The binder covered a patch on ribosomal protein uL18 made of one helix, a neighbouring strand and the loops beside them, where leucine and alanine side chains lay among charged residues. All structures and binding effects here were computational predictions, with no experimental measurements behind them.

Target: MRRSSENKNSRRQIRHARVRARVSGTKEKPRLSVFRSLRNITVQLIDDTASKTLCQSGGKEVGKEKVENYSGKCAVAYLAGKKLAEKAKALGVTKAVFDRGGYQYHGRVAALAAGARDGGLEF

Starting binder, 63 residues: SEEEMEEEIEDLIEEIGELVKDDPDLAYMFKNFLKILAGVKSLKTKIRMLKIALENFKEILAQ

In silico complex, binder last:
Amino acid sequence: MRRSSENKNSRRQIRHARVRARVSGTKEKPRLSVFRSLRNITVQLIDDTASKTLCQSGGKEVGKEKVENYSGKCAVAYLAGKKLAEKAKALGVTKAVFDRGGYQYHGRVAALAAGARDGGLEF
Amino acid sequence: SEEEMEEEIEDLIEEIGELVKDDPDLAYMFKNFLKILAGVKSLKTKIRMLKIALENFKEILAQ
């Protein structure tokens, strides 16, 4: 039973738009997928045609190095992005498609993207 | 030493080549990686990149 047709319809539309905006990755141009939790951030490069994760990185595998222009969780996210780009290069991968699923493009997500780009990954 | 690093590089290349030889997608990716590696000047950097590549390919094959 609907409480309000506008509220239920709006949520359904948002879910559908997110599904429809989903991109697909290949071994030449894999999908860069970000997962953010309260404490951690992880990122994967995914070949959707083979259903394989080509490489991944996260805050748990990077140190607490000083990063110019970033502090705290954003510095960790930047380093995770840069580490991902290093792993991508070691697979011969230089290009990616950014997966816009679920997260706003600011804060830790933007820092991660900046790190990946500074490491040489194009998206 | 430089000779030791060059030897390690050759050994890592051979190891990865054997690892991926029967998987056309991974062999293709390894070929592209070797093109990137050829542009790298530092032997220490080459070794680091090769170790990362070895772990990458092992993780993909384990899936």

The binder's second and third helices met target A90 and L91 on the helix and L54 on the strand. Target K27, E86, K87 and K89 lay around these. Every edit below was to the binder.

## Design 1: F33H and M49L

Binder F33 rested on target A90, and M49 on target K89. Carrying F33H and M49L, the binder was probably much weaker than the starting one. No reliable pose emerged. A polar histidine may have suited the alanine poorly, but the two edits could not be separated.

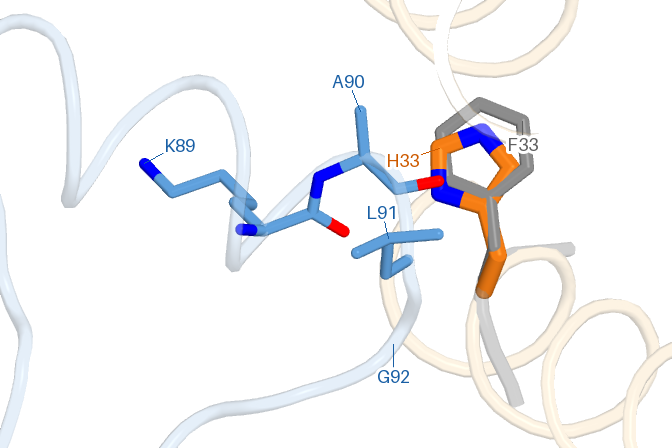
F33H near target K89, A90, L91 and G92, with the old side chain gray, the new one orange and target residues blue. These views use one predicted model apiece and draw its polar contacts as dashes; some don't hold up in repeat predictions, and the text doesn't count them.

## Design 2: F33Y

F33Y alone added a hydroxyl to the ring lying on target A90. Edited this way, the binder was predicted to bind far less strongly, and its placement was uncertain. As with histidine, a polar group may have been hard to accommodate here.

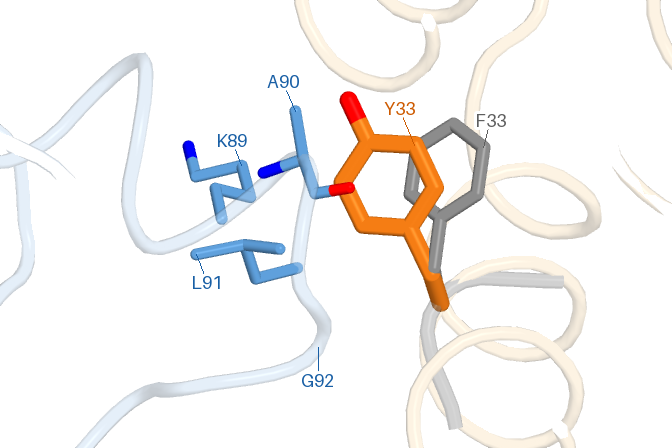
F33Y laid onto the earlier pose, near target K89, A90, L91 and G92.

## Design 3: Y28D and I60L

Y28 in helix 2 touched target K27 and E28, while I60 in helix 3 touched target L54. My guess from the modelling was that Y28D with I60L weakened binding. Binder D28 formed a salt bridge with K27 but sat near the like-charged E28, and L60 reached both L54 and L91. Repulsion and lost ring packing may have outweighed the gains, though neither edit was tested alone.

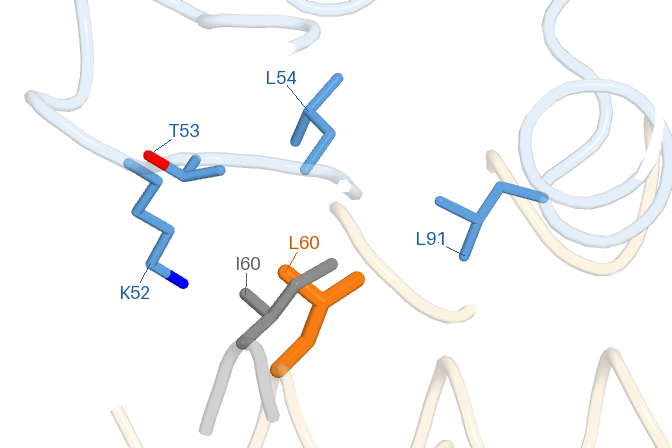
I60L beside target K52, T53, L54 and L91.

## Design 4: E6R and L26A

Neither E6 in helix 1 nor L26 in helix 2 touched the target steadily. Predicted binding after E6R and L26A was better than that of the starting binder, so both were carried forward into the running best. The new residues made no steady contact either, but binder F33 and I60 gained target L91, while M29 lost it and Q63 lost its packing on T53. Any benefit was presumably indirect.

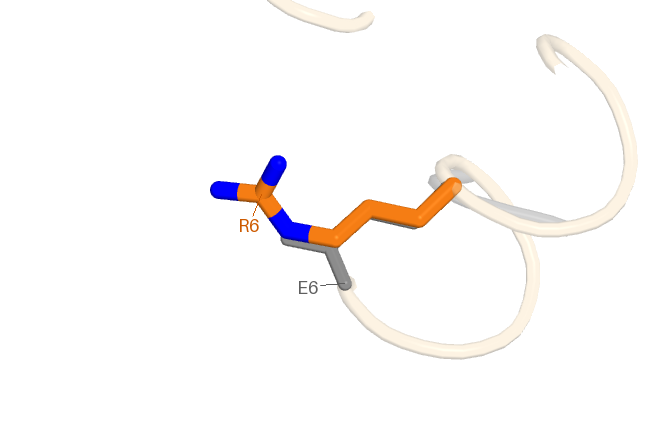
E6R, with no target residue close enough to draw.

## Design 5: M29R

M29 in helix 2 lay against target L54. Carrying M29R, the binder was probably much weaker than the running best. With no dependable pose, there were no contacts to explain why arginine fared poorly in this sequence.

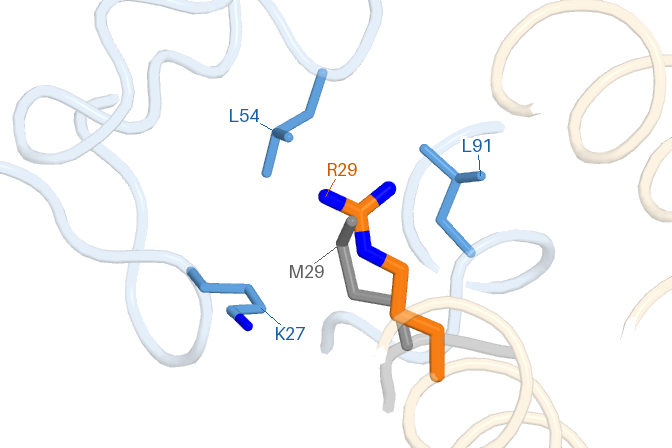
M29R near target K27, L54 and L91.

## Design 6: M29R and I52M

Here M29R, at the L54 contact, came with I52M, where helix 3 met target E86, K87 and A90. This binder was expected to bind far less strongly than the running best. Yet R29 kept L54, formed a salt bridge with target D47 and hydrogen-bonded to the K27 backbone, and M52 kept isoleucine's partners. Binder D25 lost its packing on K27 and F33 lost L91, but the contacts did not clearly explain so large a drop.

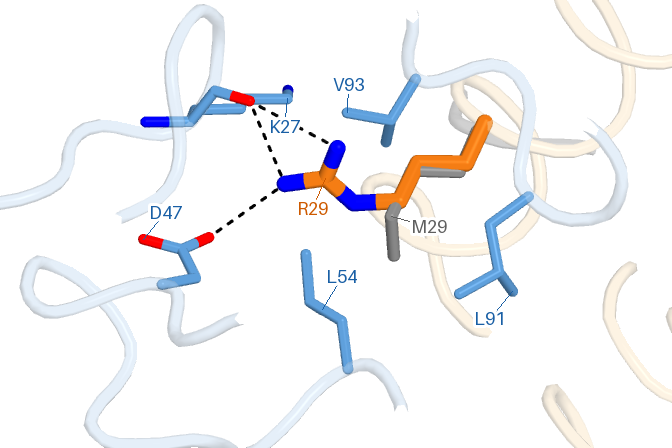
M29R among target K27, D47, L54, L91 and V93.

## Design 7: D25E and Y28F

Binder D25 formed a salt bridge with target K27 and sat near D47, while Y28 lay on K27 and E28. The modelling suggested that D25E with Y28F greatly weakened binding, and it gave no trustworthy pose. The longer acid or the missing hydroxyl could have upset the fit around K27.

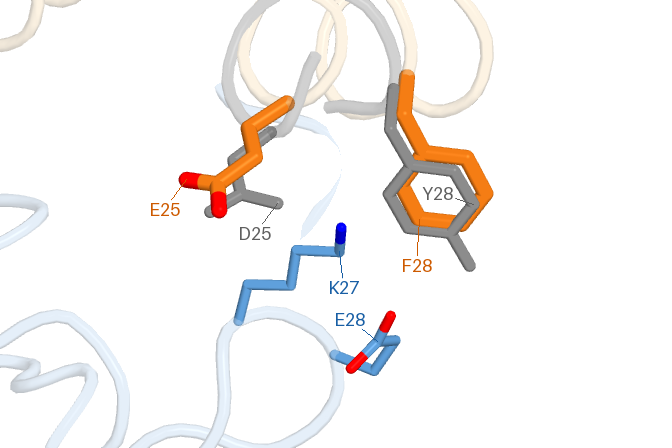
D25E and Y28F beside target K27 and E28.

## Design 8: K41P

K41 sat in a binder loop without steady target contact. Computed binding after K41P was on par with that of the running best, and the edit was not kept. Proline made no steady contact either, and the loop apparently tolerated its rigidity.

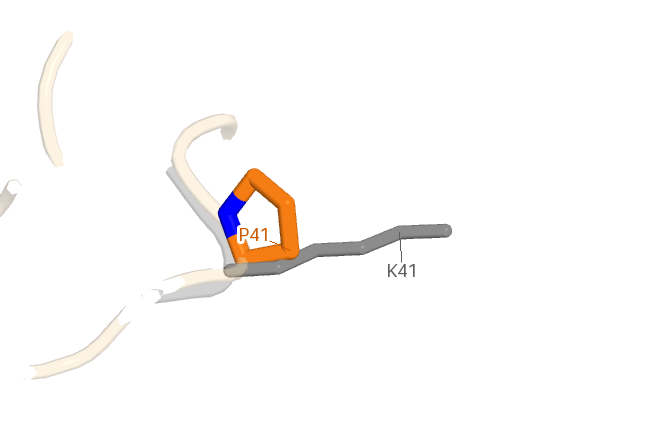
K41P, with no target residue within drawing range.

## Design 9: M49V

M49 in helix 3 reached target K89. Carrying M49V, the binder was probably far weaker than the running best. Valine touched A90 instead, and binder F33 lost L91. The shorter, branched side chain likely could not replace methionine's reach to the lysine, and valine also favors helices less.

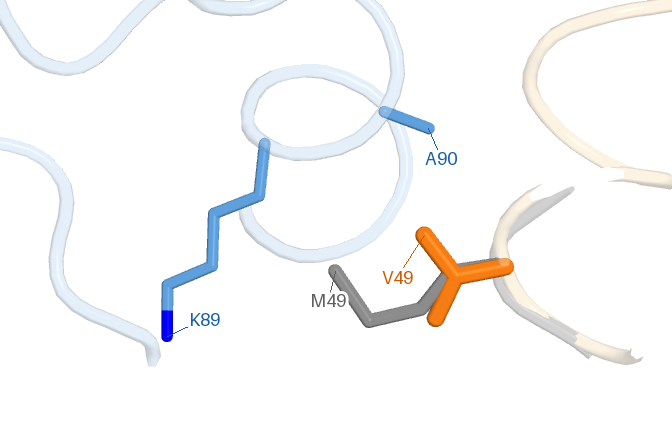
M49V beside target K89 and A90.

## Design 10: I60R

Binder I60 bridged target L54 and L91. With I60R, the binder was predicted to bind much less strongly and could not be placed reliably. A charge was presumably a poor match for two leucines.

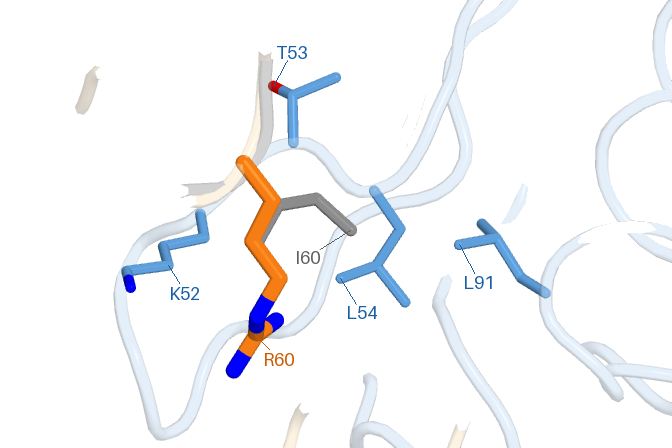
I60R laid onto the earlier pose, near target K52, T53, L54 and L91.

## Design 11: Y28F and I52L

Y28 touched target K27 and E28, and I52 touched E86, K87 and A90. My reading of the prediction was that Y28F with I52L sharply weakened binding. Both new residues kept the same partners, and only binder F33's contact with L91 disappeared, so the contacts explained little. Y28F had also appeared in design 7, but never alone.

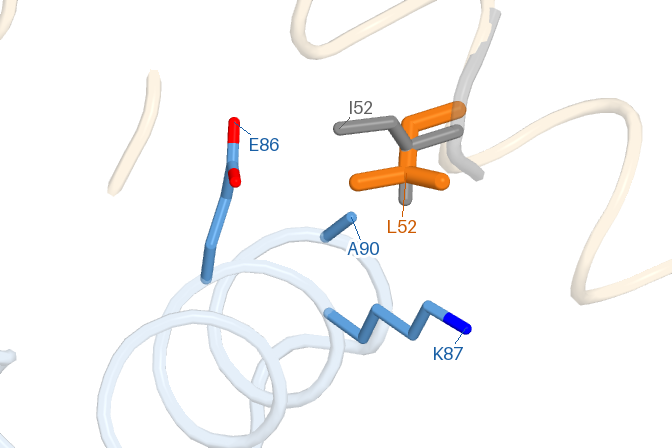
I52L against target E86, K87 and A90.

## Design 12: I60M and Q63L

I60 lay on target L54 and L91, while the terminal Q63 touched K52 and hydrogen-bonded to the T53 backbone. Modelled binding after I60M and Q63L was far worse than that of the running best, with no convincing pose. Methionine's flexibility or the loss of glutamine's amide could have been responsible.

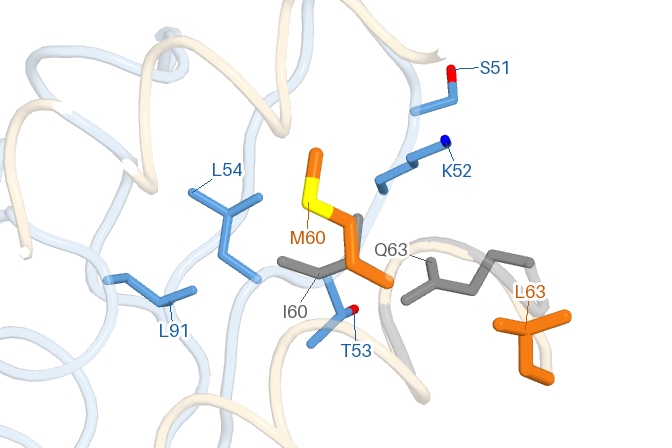
I60M and Q63L laid onto the earlier pose, near target K52, T53, L54 and L91.

## Design 13: I60E

I60E put an acid where isoleucine met target L54 and L91. Carrying it, the binder was probably much weaker than the running best, and its pose was unresolved. Both charges had now fared badly here, suggesting a need for nonpolar packing.

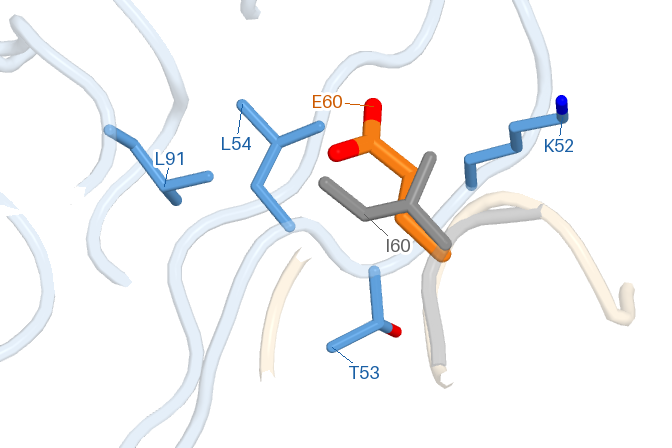
I60E laid onto the earlier pose, near target K52, T53, L54 and L91.

## Design 14: M29I and A53F

M29 touched target L54, and A53 in helix 3 faced target A90. Edited by M29I and A53F, the binder was expected to bind far less strongly. No credible pose was found. A ring may have crowded the close alanine-to-alanine contact, though the branched isoleucine could also have contributed.

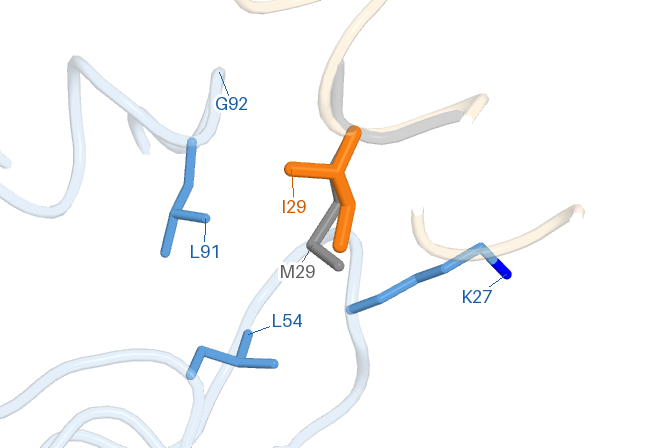
M29I laid onto the earlier pose, near target K27, L54, L91 and G92.

## Design 15: I52M and N56L

I52 met target E86, K87 and A90, while N56, a turn further along, touched L91 and hydrogen-bonded to the K87 backbone. My guess from the computation was that I52M with N56L strengthened binding, and the pair joined the running best. M52 kept the same partners, and L56 traded the hydrogen bond for packing on K87 while keeping L91. Binder M29 regained L91 as F33 lost it. A more continuous nonpolar face may have helped, though credit belonged to the pair.

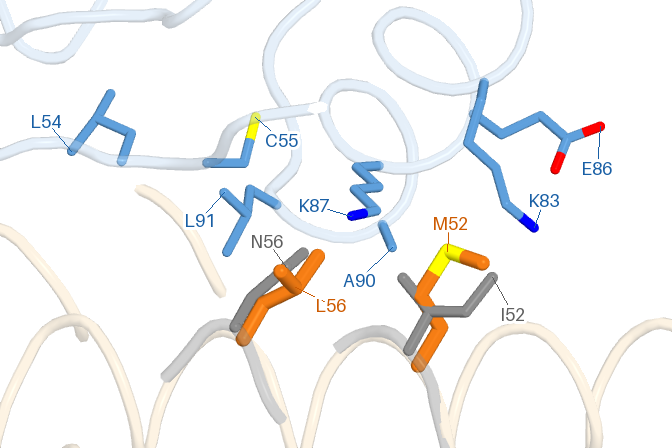
N56L and I52M near target E86, K87, A90 and L91.

## Design 16: M29R

M29 now touched target K27, L54 and L91. Predicted binding after M29R was better than that of the running best, and the edit was kept. As in design 6, R29 paired with D47, hydrogen-bonded to the K27 backbone and lay along L54. The two sequences differed only by N56L, so leucine there apparently let the arginine pay off, perhaps by covering L91, which R29 did not touch.

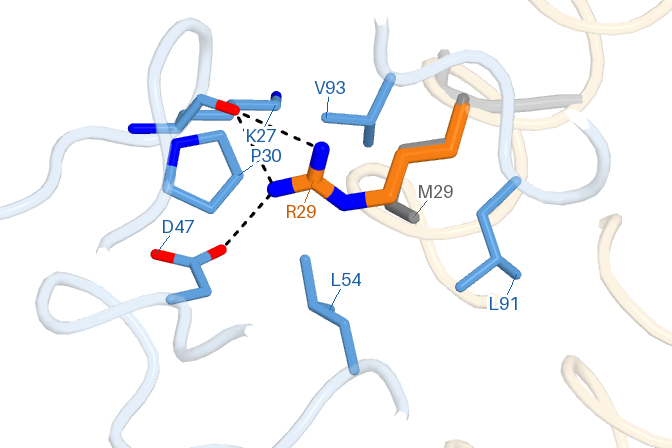
M29R among target K27, P30, D47, L54 and L91.

## Design 17: R29G and M52F

R29 held target K27, D47 and L54, and M52 covered E86, K87 and A90. Carrying R29G and M52F, the binder was probably far weaker than the running best, and no pose was dependable. Glycine removed the side chain behind those contacts and may have loosened the helix, while phenylalanine may have been too bulky.

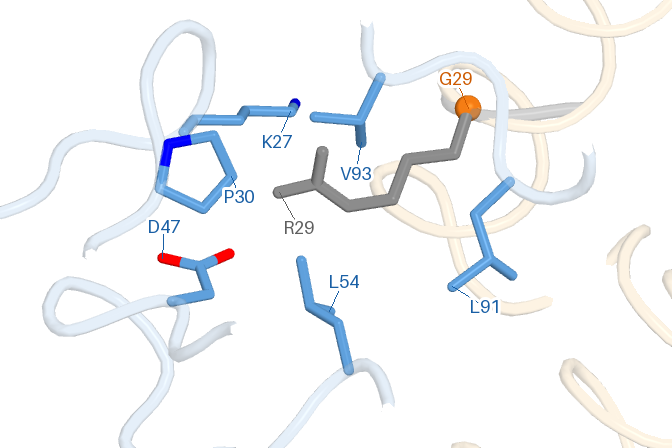
R29G laid onto the earlier pose, near target K27, D47, L54 and L91.

## What the target wanted

Design 16 was the overall best, carrying E6R, L26A, M29R, I52M and N56L. It had a confidently modelled interface and was predicted to bind far better than the starting binder.

Final binder: SEEEMREEIEDLIEEIGELVKDDPDAAYRFKNFLKILAGVKSLKTKIRMLKMALELFKEILAQ

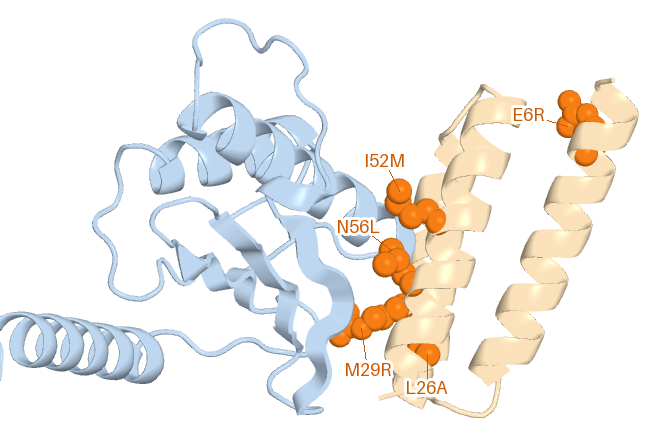
The final complex, with the target pale blue, the binder pale orange and side chains that differ from the start as orange spheres.

The predictions favored a nonpolar centre, with binder F33, M52 and the small A53 over target A90, L56 and F57 on L91, and I60 bridging L91 and L54. Methionine at binder position 49 supplied the reach to target K89.

Around that centre, the favored design paired binder D25 with target K27 and R48 with E86, laid Y28 on K27, and hydrogen-bonded Q63 to the T53 backbone. Arginine at position 29 added a salt bridge to target D47, but was favored only with L56 present.

The predictions argued against tyrosine at binder position 33, valine at 49 and either charge at 60. Replacing Y28, or putting a ring at 52 or 53, also looked unfavorable, though those edits were only tried in pairs.